# Mutating an antibody Fv against the protease Prp

The target is the ribosomal processing cysteine protease Prp from Butyrivibrio.

Target sequence: MTNIIFYRKSGDIIGFQSKGHAGHGMRGTDVVCASVSALIINTINSIEKLTHDKFDENINDRRAIIEFQIDGAVSNESELFFKSLELGLTEIARDYPGNVSIKYRDY

Starting Fv, numbered sequentially along each chain: VH: QVELVQSGAEVKKPGESLKISCKGSGYGSSSATIGWVRQAPGKGLEWMGEINLVFNDTEYSPSFQGQVTISADKSISTAYLQWSSLKASDTAMYYCARLDYELYIYLYWGQGTLVTVSS VL: DIALTQPASVSGSPGQSITISCTGTSSDIEDDYEISWYQQHPGKAPKLMIYEDSKRPSGVSNRFSGSKSGNTASLTISGLQAEDEADYYCSSYDIFRSRAVFGGGTKLTVL

Structure prediction before any mutation:
Amino acid sequence: MTNIIFYRKSGDIIGFQSKGHAGHGMRGTDVVCASVSALIINTINSIEKLTHDKFDENINDRRAIIEFQIDGAVSNESELFFKSLELGLTEIARDYPGNVSIKYRDY
Amino acid sequence: QVELVQSGAEVKKPGESLKISCKGSGYGSSSATIGWVRQAPGKGLEWMGEINLVFNDTEYSPSFQGQVTISADKSISTAYLQWSSLKASDTAMYYCARLDYELYIYLYWGQGTLVTVSS
Amino acid sequence: DIALTQPASVSGSPGQSITISCTGTSSDIEDDYEISWYQQHPGKAPKLMIYEDSKRPSGVSNRFSGSKSGNTASLTISGLQAEDEADYYCSSYDIFRSRAVFGGGTKLTVL
């Protein structure tokens, strides 16, 4: 199971974390994990390369952990990238409720 | 070089509030996660909870949920443990420890803060 | 959450080997949880001795070894020395839940 937490401030997404289950190797779950990873990586790369926002990140591939948060004000562009990520992950979680969990943490 | 320096020993009465601190140095640019561990006199180590200083993200042991508040001030690399109303059973040594983000173990430990609560 | 059970005490003579056990109470710890071991001398903070079941941090003597089989992890200390007299704790960190647990601790006495 992949666990997603979106961080929000005043209703706006400012970052997220993604943690996979420790155990690898169930066939079929690899497709869901790959889809989640592709959306997350695209979002991080888009913010890094297509905006001027500063951010903090921690990535541990061995442990299947990604943490990402904008440092300071969130640009309109980054807000849109976060909303696109939220949309994509919510649809995956709807289709695969045993594989993806989405929660929110407000600041 | 990672160092964790805790605030000094405290002597308190039941019903008083208390906030103790754990200041870190040598973190580098990585996020830091600080755990709190209780050790009652002559007893074992009990994990109380942890906080990620960058994301201000907290987790509590079920045994301590609602009993204490864990907080942080990232600007001074400091984590806090606080009680709104101390009990005699809160008498213990309190350690902070830093989670290693590569190994996911508590690798670096503070020196401990002795809290004594007596009437 | 997982609970970890250790014997309250063990003893040995200088030069002997001893083993301290750490047993899970519900789930098989072999596949789901990594075990670490901490040494604590009186009045001192715990020191990491073993992580990821069997690995030693830099600066820890190779007299300390860890293993795991089934639902039991073991810390073995060979060539016991007086300075090995301390309390020993097994621990596991649940990355998924961001939670840790400690065993009850084992007092090692060197006679």
């Amino acid at each position: 199971m992949t666990n997603i937490i979106f961080y929000r401030k005043s209703g706006d997404i400012i970052g997220f974390q993604s943690k996979g289950h420790a155990g690898h190797g169930m066939r079929g779950t690899d497709v869901v994990c790959a889809s989640v990873s592709a959306l997350i990586i695209n979002t991080i790369n888009s913010i890094e390369k297509l905006t001027h926002d500063k951010f903090d990140e921690n990535i541990n591939d061995r442990r299947a952990i990604i943490e990402f948060q904008i440092d300071g004000a969130v640009s309109n562009e980054s807000e849109l990238f976060f909303k696109s990520l939220e949309l994509g992950l919510t649809e995956i979680a709807r289709d695969y409720p045993g594989n993806v969990s989405i929660k929110y943490r407000d600041y | 070089q990672v160092e964790l320096v805790q605030s000094g020993a405290e002597v308190k009465k039941p019903g008083e509030s208390l906030k103790i601190s754990c200041k870190g140095s040598g973190y580098g640019s990585s996020s830091a996660t600080i755990g709190w561990v209780r050790q009652a006199p002559g007893k074992g180590l009990e994990w109380m909870g942890e906080i990620n200083l960058v994301f201000n993200d907290t987790e509590y042991s079920p045994s301590f949920q609602g009993q204490v508040t864990i907080s942080a001030d990232k600007s001074i690399s400091t984590a806090y443990l606080q009680w709104s109303s101390l009990k005699a059973s809160d008498t213990a040594m309190y350690y902070c420890a830093r989670l290693d983000y590569e190994l996911y173990i508590y690798l670096y430990w503070g020196q401990g803060t002795l809290v004594t609560v007596s009437s | 959450d997982i609970a970890l059970t250790q014997p309250a005490s063990v003893s040995g003579s200088p030069g002997q080997s001893i083993t301290i056990s750490c047993t899970g109470t519900s789930s098989d710890i072999e596949d789901d949880y990594e075990i670490s071991w901490y040494q604590q001398h009186p009045g001192k903070a715990p020191k990491l001795m073993i992580y990821e079941d069997s690995k030693r941090p830099s600066g820890v003597s190779n007299r300390f070894s860890g293993s795991k089989s089934g639902n039991t992890a073991s810390l073995t200390i060979s060539g016991l020395q007086a300075e090995d007299e301390a309390d020993y704790y097994c621990s596991s960190y649940d990355i998924f839940r961001s939670r840790a647990v400690f065993g009850g601790g084992t007092k090692l006495t060197v006679l």

All structures and binding outcomes here are predictions from modelled interfaces, not measurements.

## Round 1: heavy-chain N56->D, light-chain S98->R

Heavy-chain N56 grazes target Y107, and light-chain S98 hydrogen-bonds to target K19. Together the mutations are predicted to impair binding, so the parent sequence, the best design so far, stays. No reliable pose emerges, but arginine may be repelled by the positive K19.

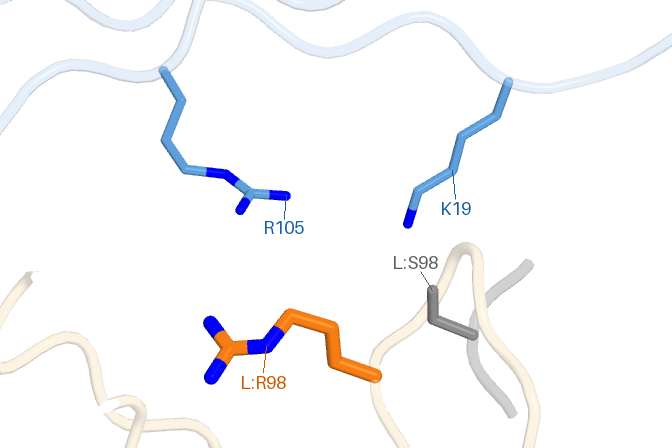
Light-chain S98->R near target K19 and R105, with the old side chain gray, the new orange and target residues blue. Here and below, any dashes link polar atoms that lie close in one sampled model; the text goes by what most predictions agree on, which may be fewer bonds.

## Round 2: heavy-chain N52->L

Heavy-chain N52 lightly touches target E67. The leucine variant is predicted to bind more weakly and is dropped. Its placement is uncertain, though a small polar amide plausibly suits the neighboring carboxylate better than a hydrocarbon does.

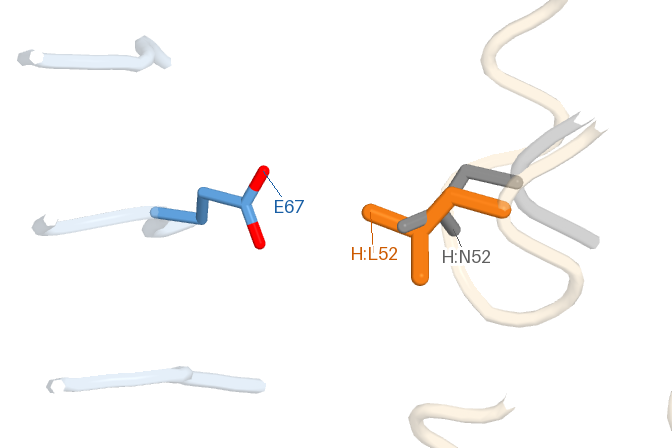
Heavy-chain N52->L beside target E67.

## Round 3: heavy-chain F55->R and N56->R, light-chain S98->Q

Heavy-chain F55 rests against target E67, F68 and Q69, with a backbone hydrogen bond to Y107. Heavy-chain N56 brushes that tyrosine, and light-chain S98 bonds to target K19. The variant comes out behind in the prediction and is discarded without a dependable pose. Losing the phenyl ring may matter, but no mutation is isolated.

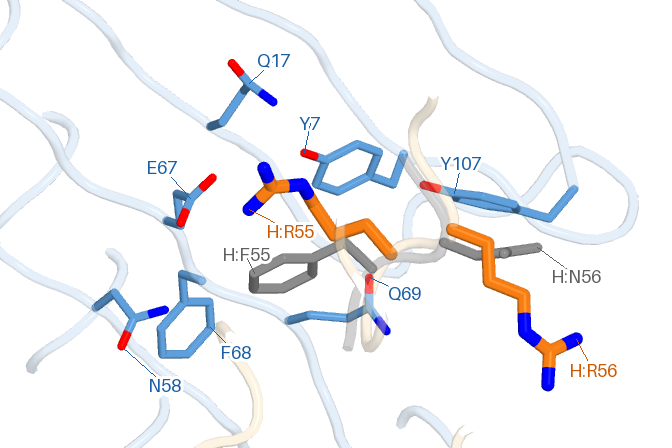
Heavy-chain F55->R and N56->R overlaid on the parent pose, near target E67, F68, Q69 and Y107.

## Round 4: heavy-chain F55->S, D57->S and L103->Y

Near the packed ring of heavy-chain F55, D57 hydrogen-bonds to target Q17 and forms a salt bridge with target R105. Heavy-chain L103 makes a backbone hydrogen bond with target R63. Predicted binding is reduced, and the parent sequence stands. The new contacts are unresolved, but two serines probably cover less of the target.

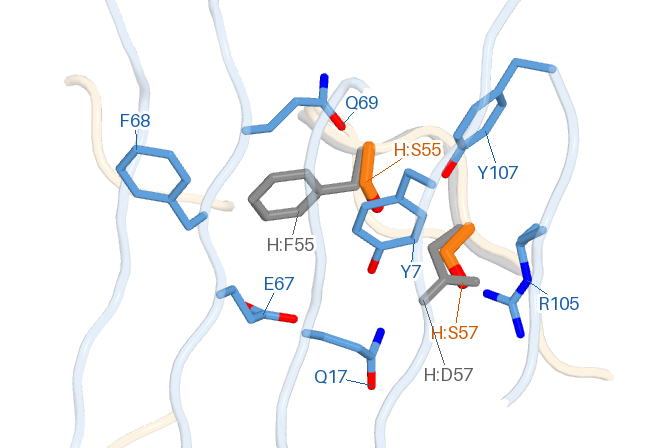
Heavy-chain F55->S and D57->S overlaid on the parent pose, near target Q17, F68 and R105.

## Round 5: heavy-chain N52->W

Tryptophan replaces the asparagine that skims target E67. This is predicted to be severely damaging and is rejected. No convincing pose results; the large indole may simply lack room.

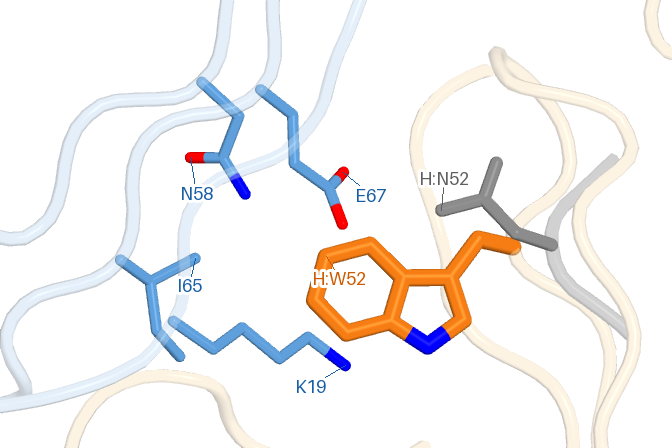
Heavy-chain N52->W among target K19, N58, I65 and E67.

## Round 6: heavy-chain N52->Y, D57->V and Y104->T

The original residues respectively brush target E67, engage target Q17 and R105, and lie against target R63 and I65. The combination is predicted to impair binding and is set aside. With the geometry unsettled, crowding at heavy-chain 52 and lost contacts at the other two sites are all possible causes.

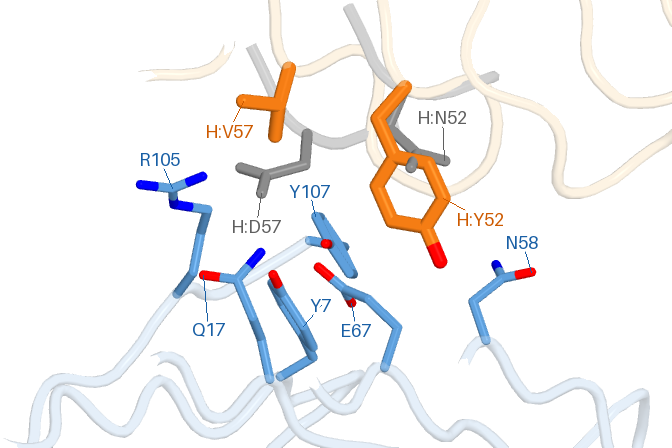
Heavy-chain D57->V and N52->Y near target Q17, E67 and R105.

## Round 7: light-chain E52->L

Light-chain E52 forms salt bridges with target R62 and R63, adjacent helical arginines. Leucine is predicted to weaken binding and is not kept. Although its pose is uncertain, a neutral side chain cannot make these bridges, which likely explains the loss.

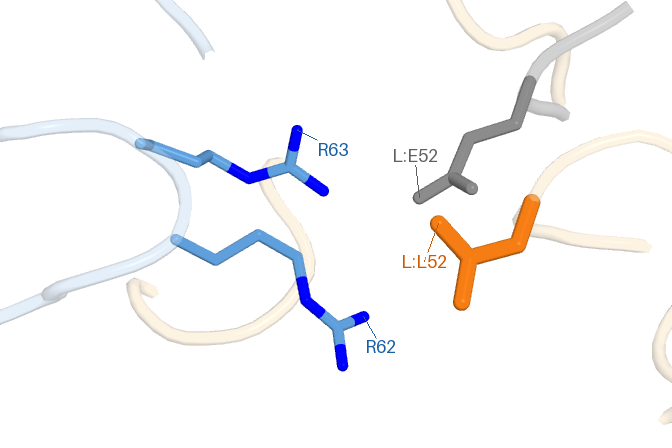
Light-chain E52->L beside target R62 and R63.

## Round 8: heavy-chain F55->L, Y101->K and L103->E

Heavy-chain F55 covers target E67 to Q69, and heavy-chain Y101 leans on target N58. Backbone hydrogen bonds join Y101 to target N60 and heavy-chain L103 to target R63. The variant falls behind in the prediction and is dropped. It cannot be placed reliably, but two new charges in CDR-H3 may be costly to bury.

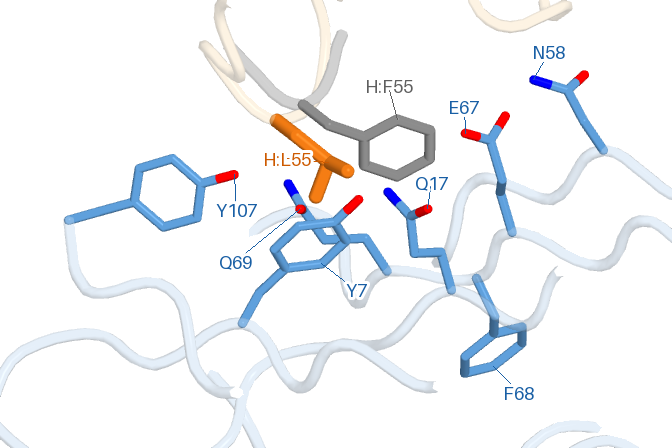
Heavy-chain F55->L overlaid on the parent pose, near target E67, F68 and Q69.

## Round 9: heavy-chain S30->F and F55->W, light-chain I95->L

Heavy-chain S30 just reaches target N58, heavy-chain F55 lies across target E67 to Q69, and light-chain I95 meets target R63 and I65. Predicted binding is reduced, leaving the parent sequence in place. All three replacements are hydrophobic, so shape may be at fault, though no firm pose confirms it.

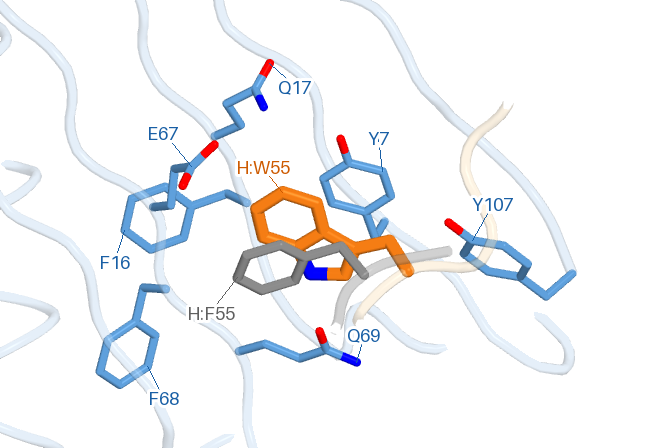
Heavy-chain F55->W near target E67, F68, Q69 and Y107.

## Round 10: heavy-chain F55->Y, T58->V and L103->I

These mutations alter the ring against target E67 to Q69, a threonine grazing target R105, and the leucine bonded to target R63. They are predicted to be damaging and are discarded. The contacts remain undetermined and do not explain why such conservative changes hurt.

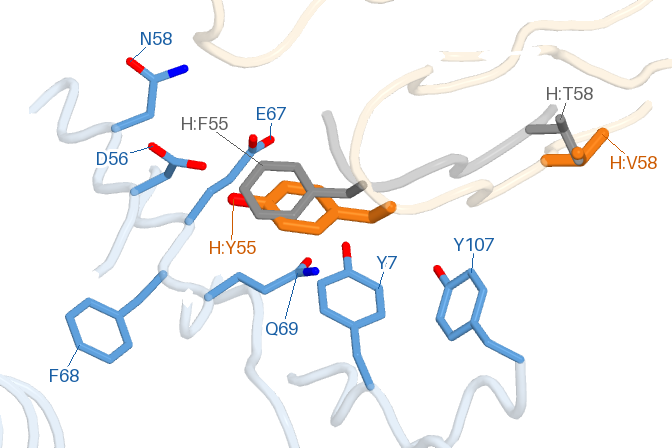
Heavy-chain F55->Y and T58->V near target E67, F68, Q69 and Y107.

## Round 11: light-chain E34->Q

Light-chain E34 forms a salt bridge with target R63. The glutamine variant is predicted to bind more weakly and is rejected. Its pose is unclear, but glutamine keeps roughly the same shape, suggesting that the charge matters.

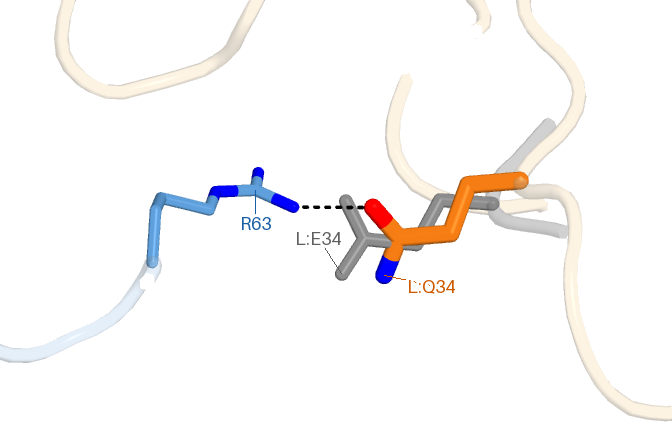
Light-chain E34->Q beside target R63.

## Round 12: heavy-chain D57->H, Y101->F and L107->A

Heavy-chain D57 engages target Q17 and R105, heavy-chain Y101 contacts target N58 and N60, and heavy-chain L107 has no persistent target contact. The set is predicted to improve binding and becomes the parent sequence.

Heavy-chain H57 now packs against and hydrogen-bonds to target Y7 and Y107. Heavy-chain F101 keeps the backbone bond and lies along target N58, I59 and N60, while heavy-chain A107 still makes no lasting contact. Histidine, both aromatic and polar, may suit the tyrosine pair, and phenylalanine may sit closer without a hydroxyl. This round cannot apportion the credit.

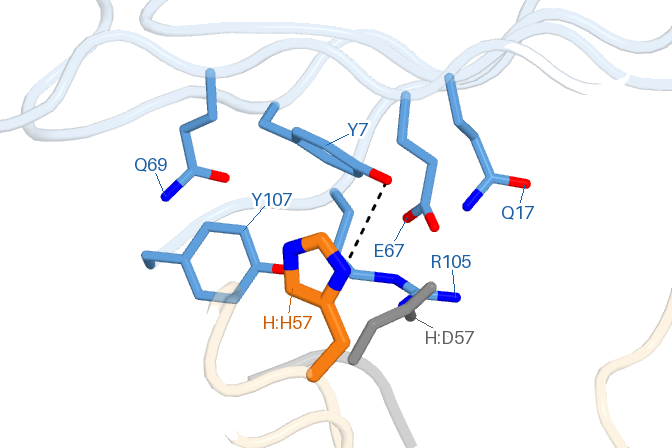
Heavy-chain D57->H among target Y7, Q17, R105 and Y107.

## Round 13: heavy-chain S30->A

In the new parent sequence, heavy-chain S30 only brushes target D56 and E57. Predicted binding is essentially unchanged, and serine stays. The alanine gains a backbone hydrogen bond with target N58, and heavy-chain E102 a salt bridge with target R62. Why these additions bring no clear benefit is not evident.

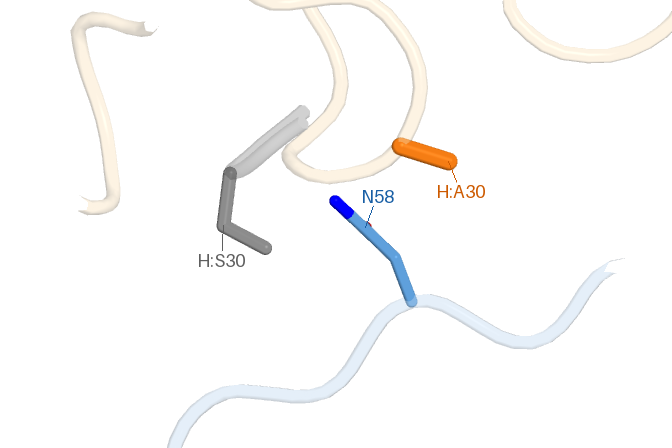
Heavy-chain S30->A near target N58, with the old binder overlaid on the new pose.

## Round 14: light-chain E52->R

Arginine replaces the glutamate bridging target R62 and R63. The mutation is predicted to impair binding and is dropped. No trustworthy pose is available. Repulsion may contribute, but the earlier leucine result points to loss of the acid as the shared cause.

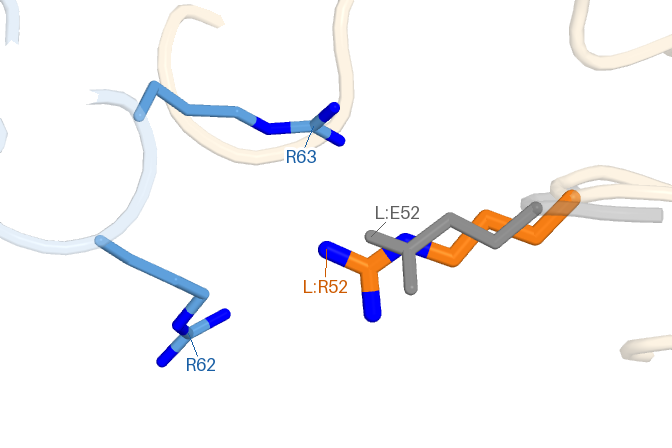
Light-chain E52->R beside target R62 and R63.

## Round 15: heavy-chain H57->D, light-chain E34->D

Heavy-chain H57 contacts target Y7 and Y107, and light-chain E34 pairs with target R63. The variant comes out far behind in the prediction and is rejected. Its contacts are unknown: the reversion may forfeit the tyrosine packing, the shorter light-chain acid may reach R63 poorly, or both.

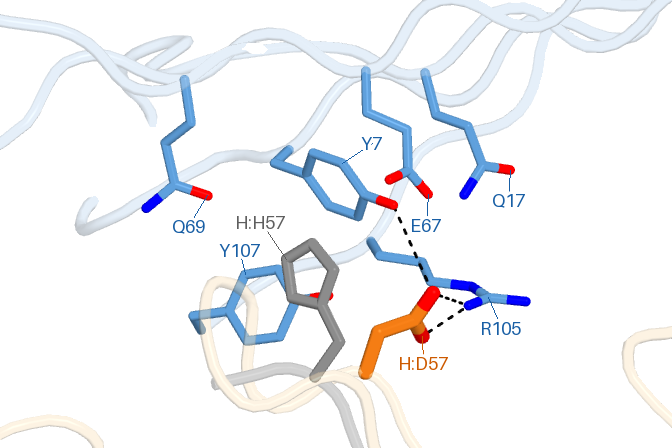
Heavy-chain H57->D among target Y7, Q17, R105 and Y107.

## Round 16: light-chain F96->I

Light-chain F96 sits against target K19 and G20. Isoleucine is predicted to be advantageous and is carried forward. It packs against target N3 and K19, where a compact branched chain may fit better than a ring. Elsewhere, heavy-chain H57 gains a hydrogen bond to target Q69, and heavy-chain F101 loses packing against target N58 and N60, suggesting a wider adjustment.

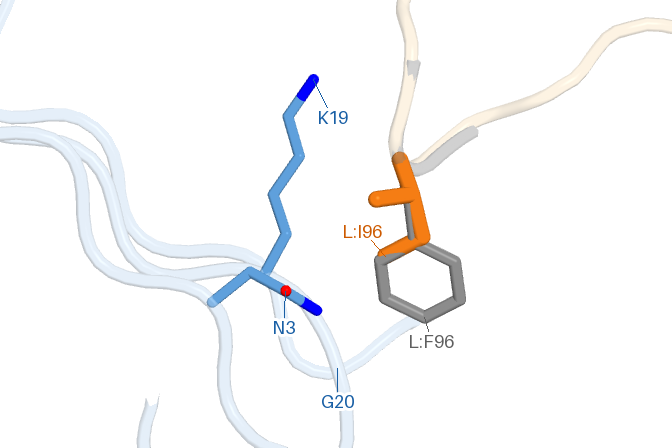
Light-chain F96->I near target N3, K19 and G20.

## Round 17: heavy-chain S30->R and Y104->M

Heavy-chain S30 now lacks a stable target contact, while heavy-chain Y104 hydrogen-bonds to target N58 and packs against target N60, R63 and I65. The variant is predicted to bind more tightly and becomes the parent sequence.

The methionine retains packing against R63 and I65, the arginine just touches target E57, and heavy-chain F101 gains packing along target N58 to N60. Flexible methionine may let that ring settle, and arginine may favor its acidic neighbor, but neither is tested alone.

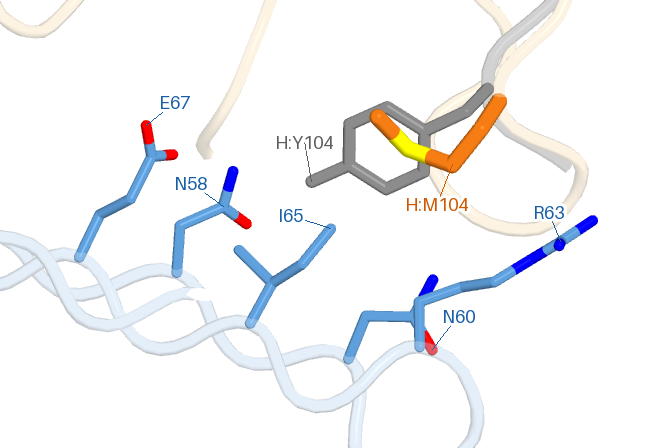
Heavy-chain Y104->M near target N58, N60, R63 and I65.

## What Prp wants from a binder

The best design carries heavy-chain S30->R, D57->H, Y101->F, Y104->M and L107->A with light-chain F96->I. It has a confidently modelled interface and is predicted to bind far more tightly than the start.

Final Fv: VH: QVELVQSGAEVKKPGESLKISCKGSGYGSRSATIGWVRQAPGKGLEWMGEINLVFNHTEYSPSFQGQVTISADKSISTAYLQWSSLKASDTAMYYCARLDFELMIYAYWGQGTLVTVSS VL: DIALTQPASVSGSPGQSITISCTGTSSDIEDDYEISWYQQHPGKAPKLMIYEDSKRPSGVSNRFSGSKSGNTASLTISGLQAEDEADYYCSSYDIIRSRAVFGGGTKLTVL

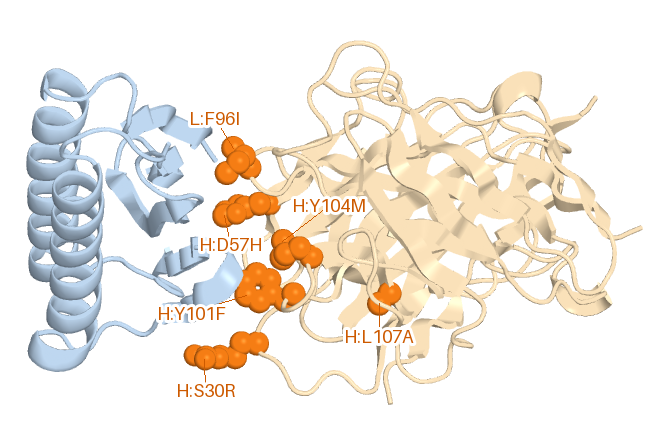
The final complex, with the target pale blue, the binder pale orange and mutated side chains as orange spheres.

The predictions favor glutamates at light-chain 34 and 52, facing target R63 and the R62/R63 pair respectively. They also favor well-fitted hydrophobic residues: heavy-chain F55 against target D56 to N58, E67 and Q69; heavy-chain F101 along target N58 to N60; heavy-chain M104 and light-chain I95 against target R63 and I65; and light-chain I96 against target N3 and K19. Only the last is an improvement isolated by a single mutation. The polar ring of heavy-chain H57 appears to suit target Y7 and Y107.

The predictions disfavor neutralizing either light-chain glutamate, reversing the charge at light-chain 52, and placing leucine or especially tryptophan at heavy-chain 52. They also support keeping heavy-chain F55, although every replacement there comes with other mutations.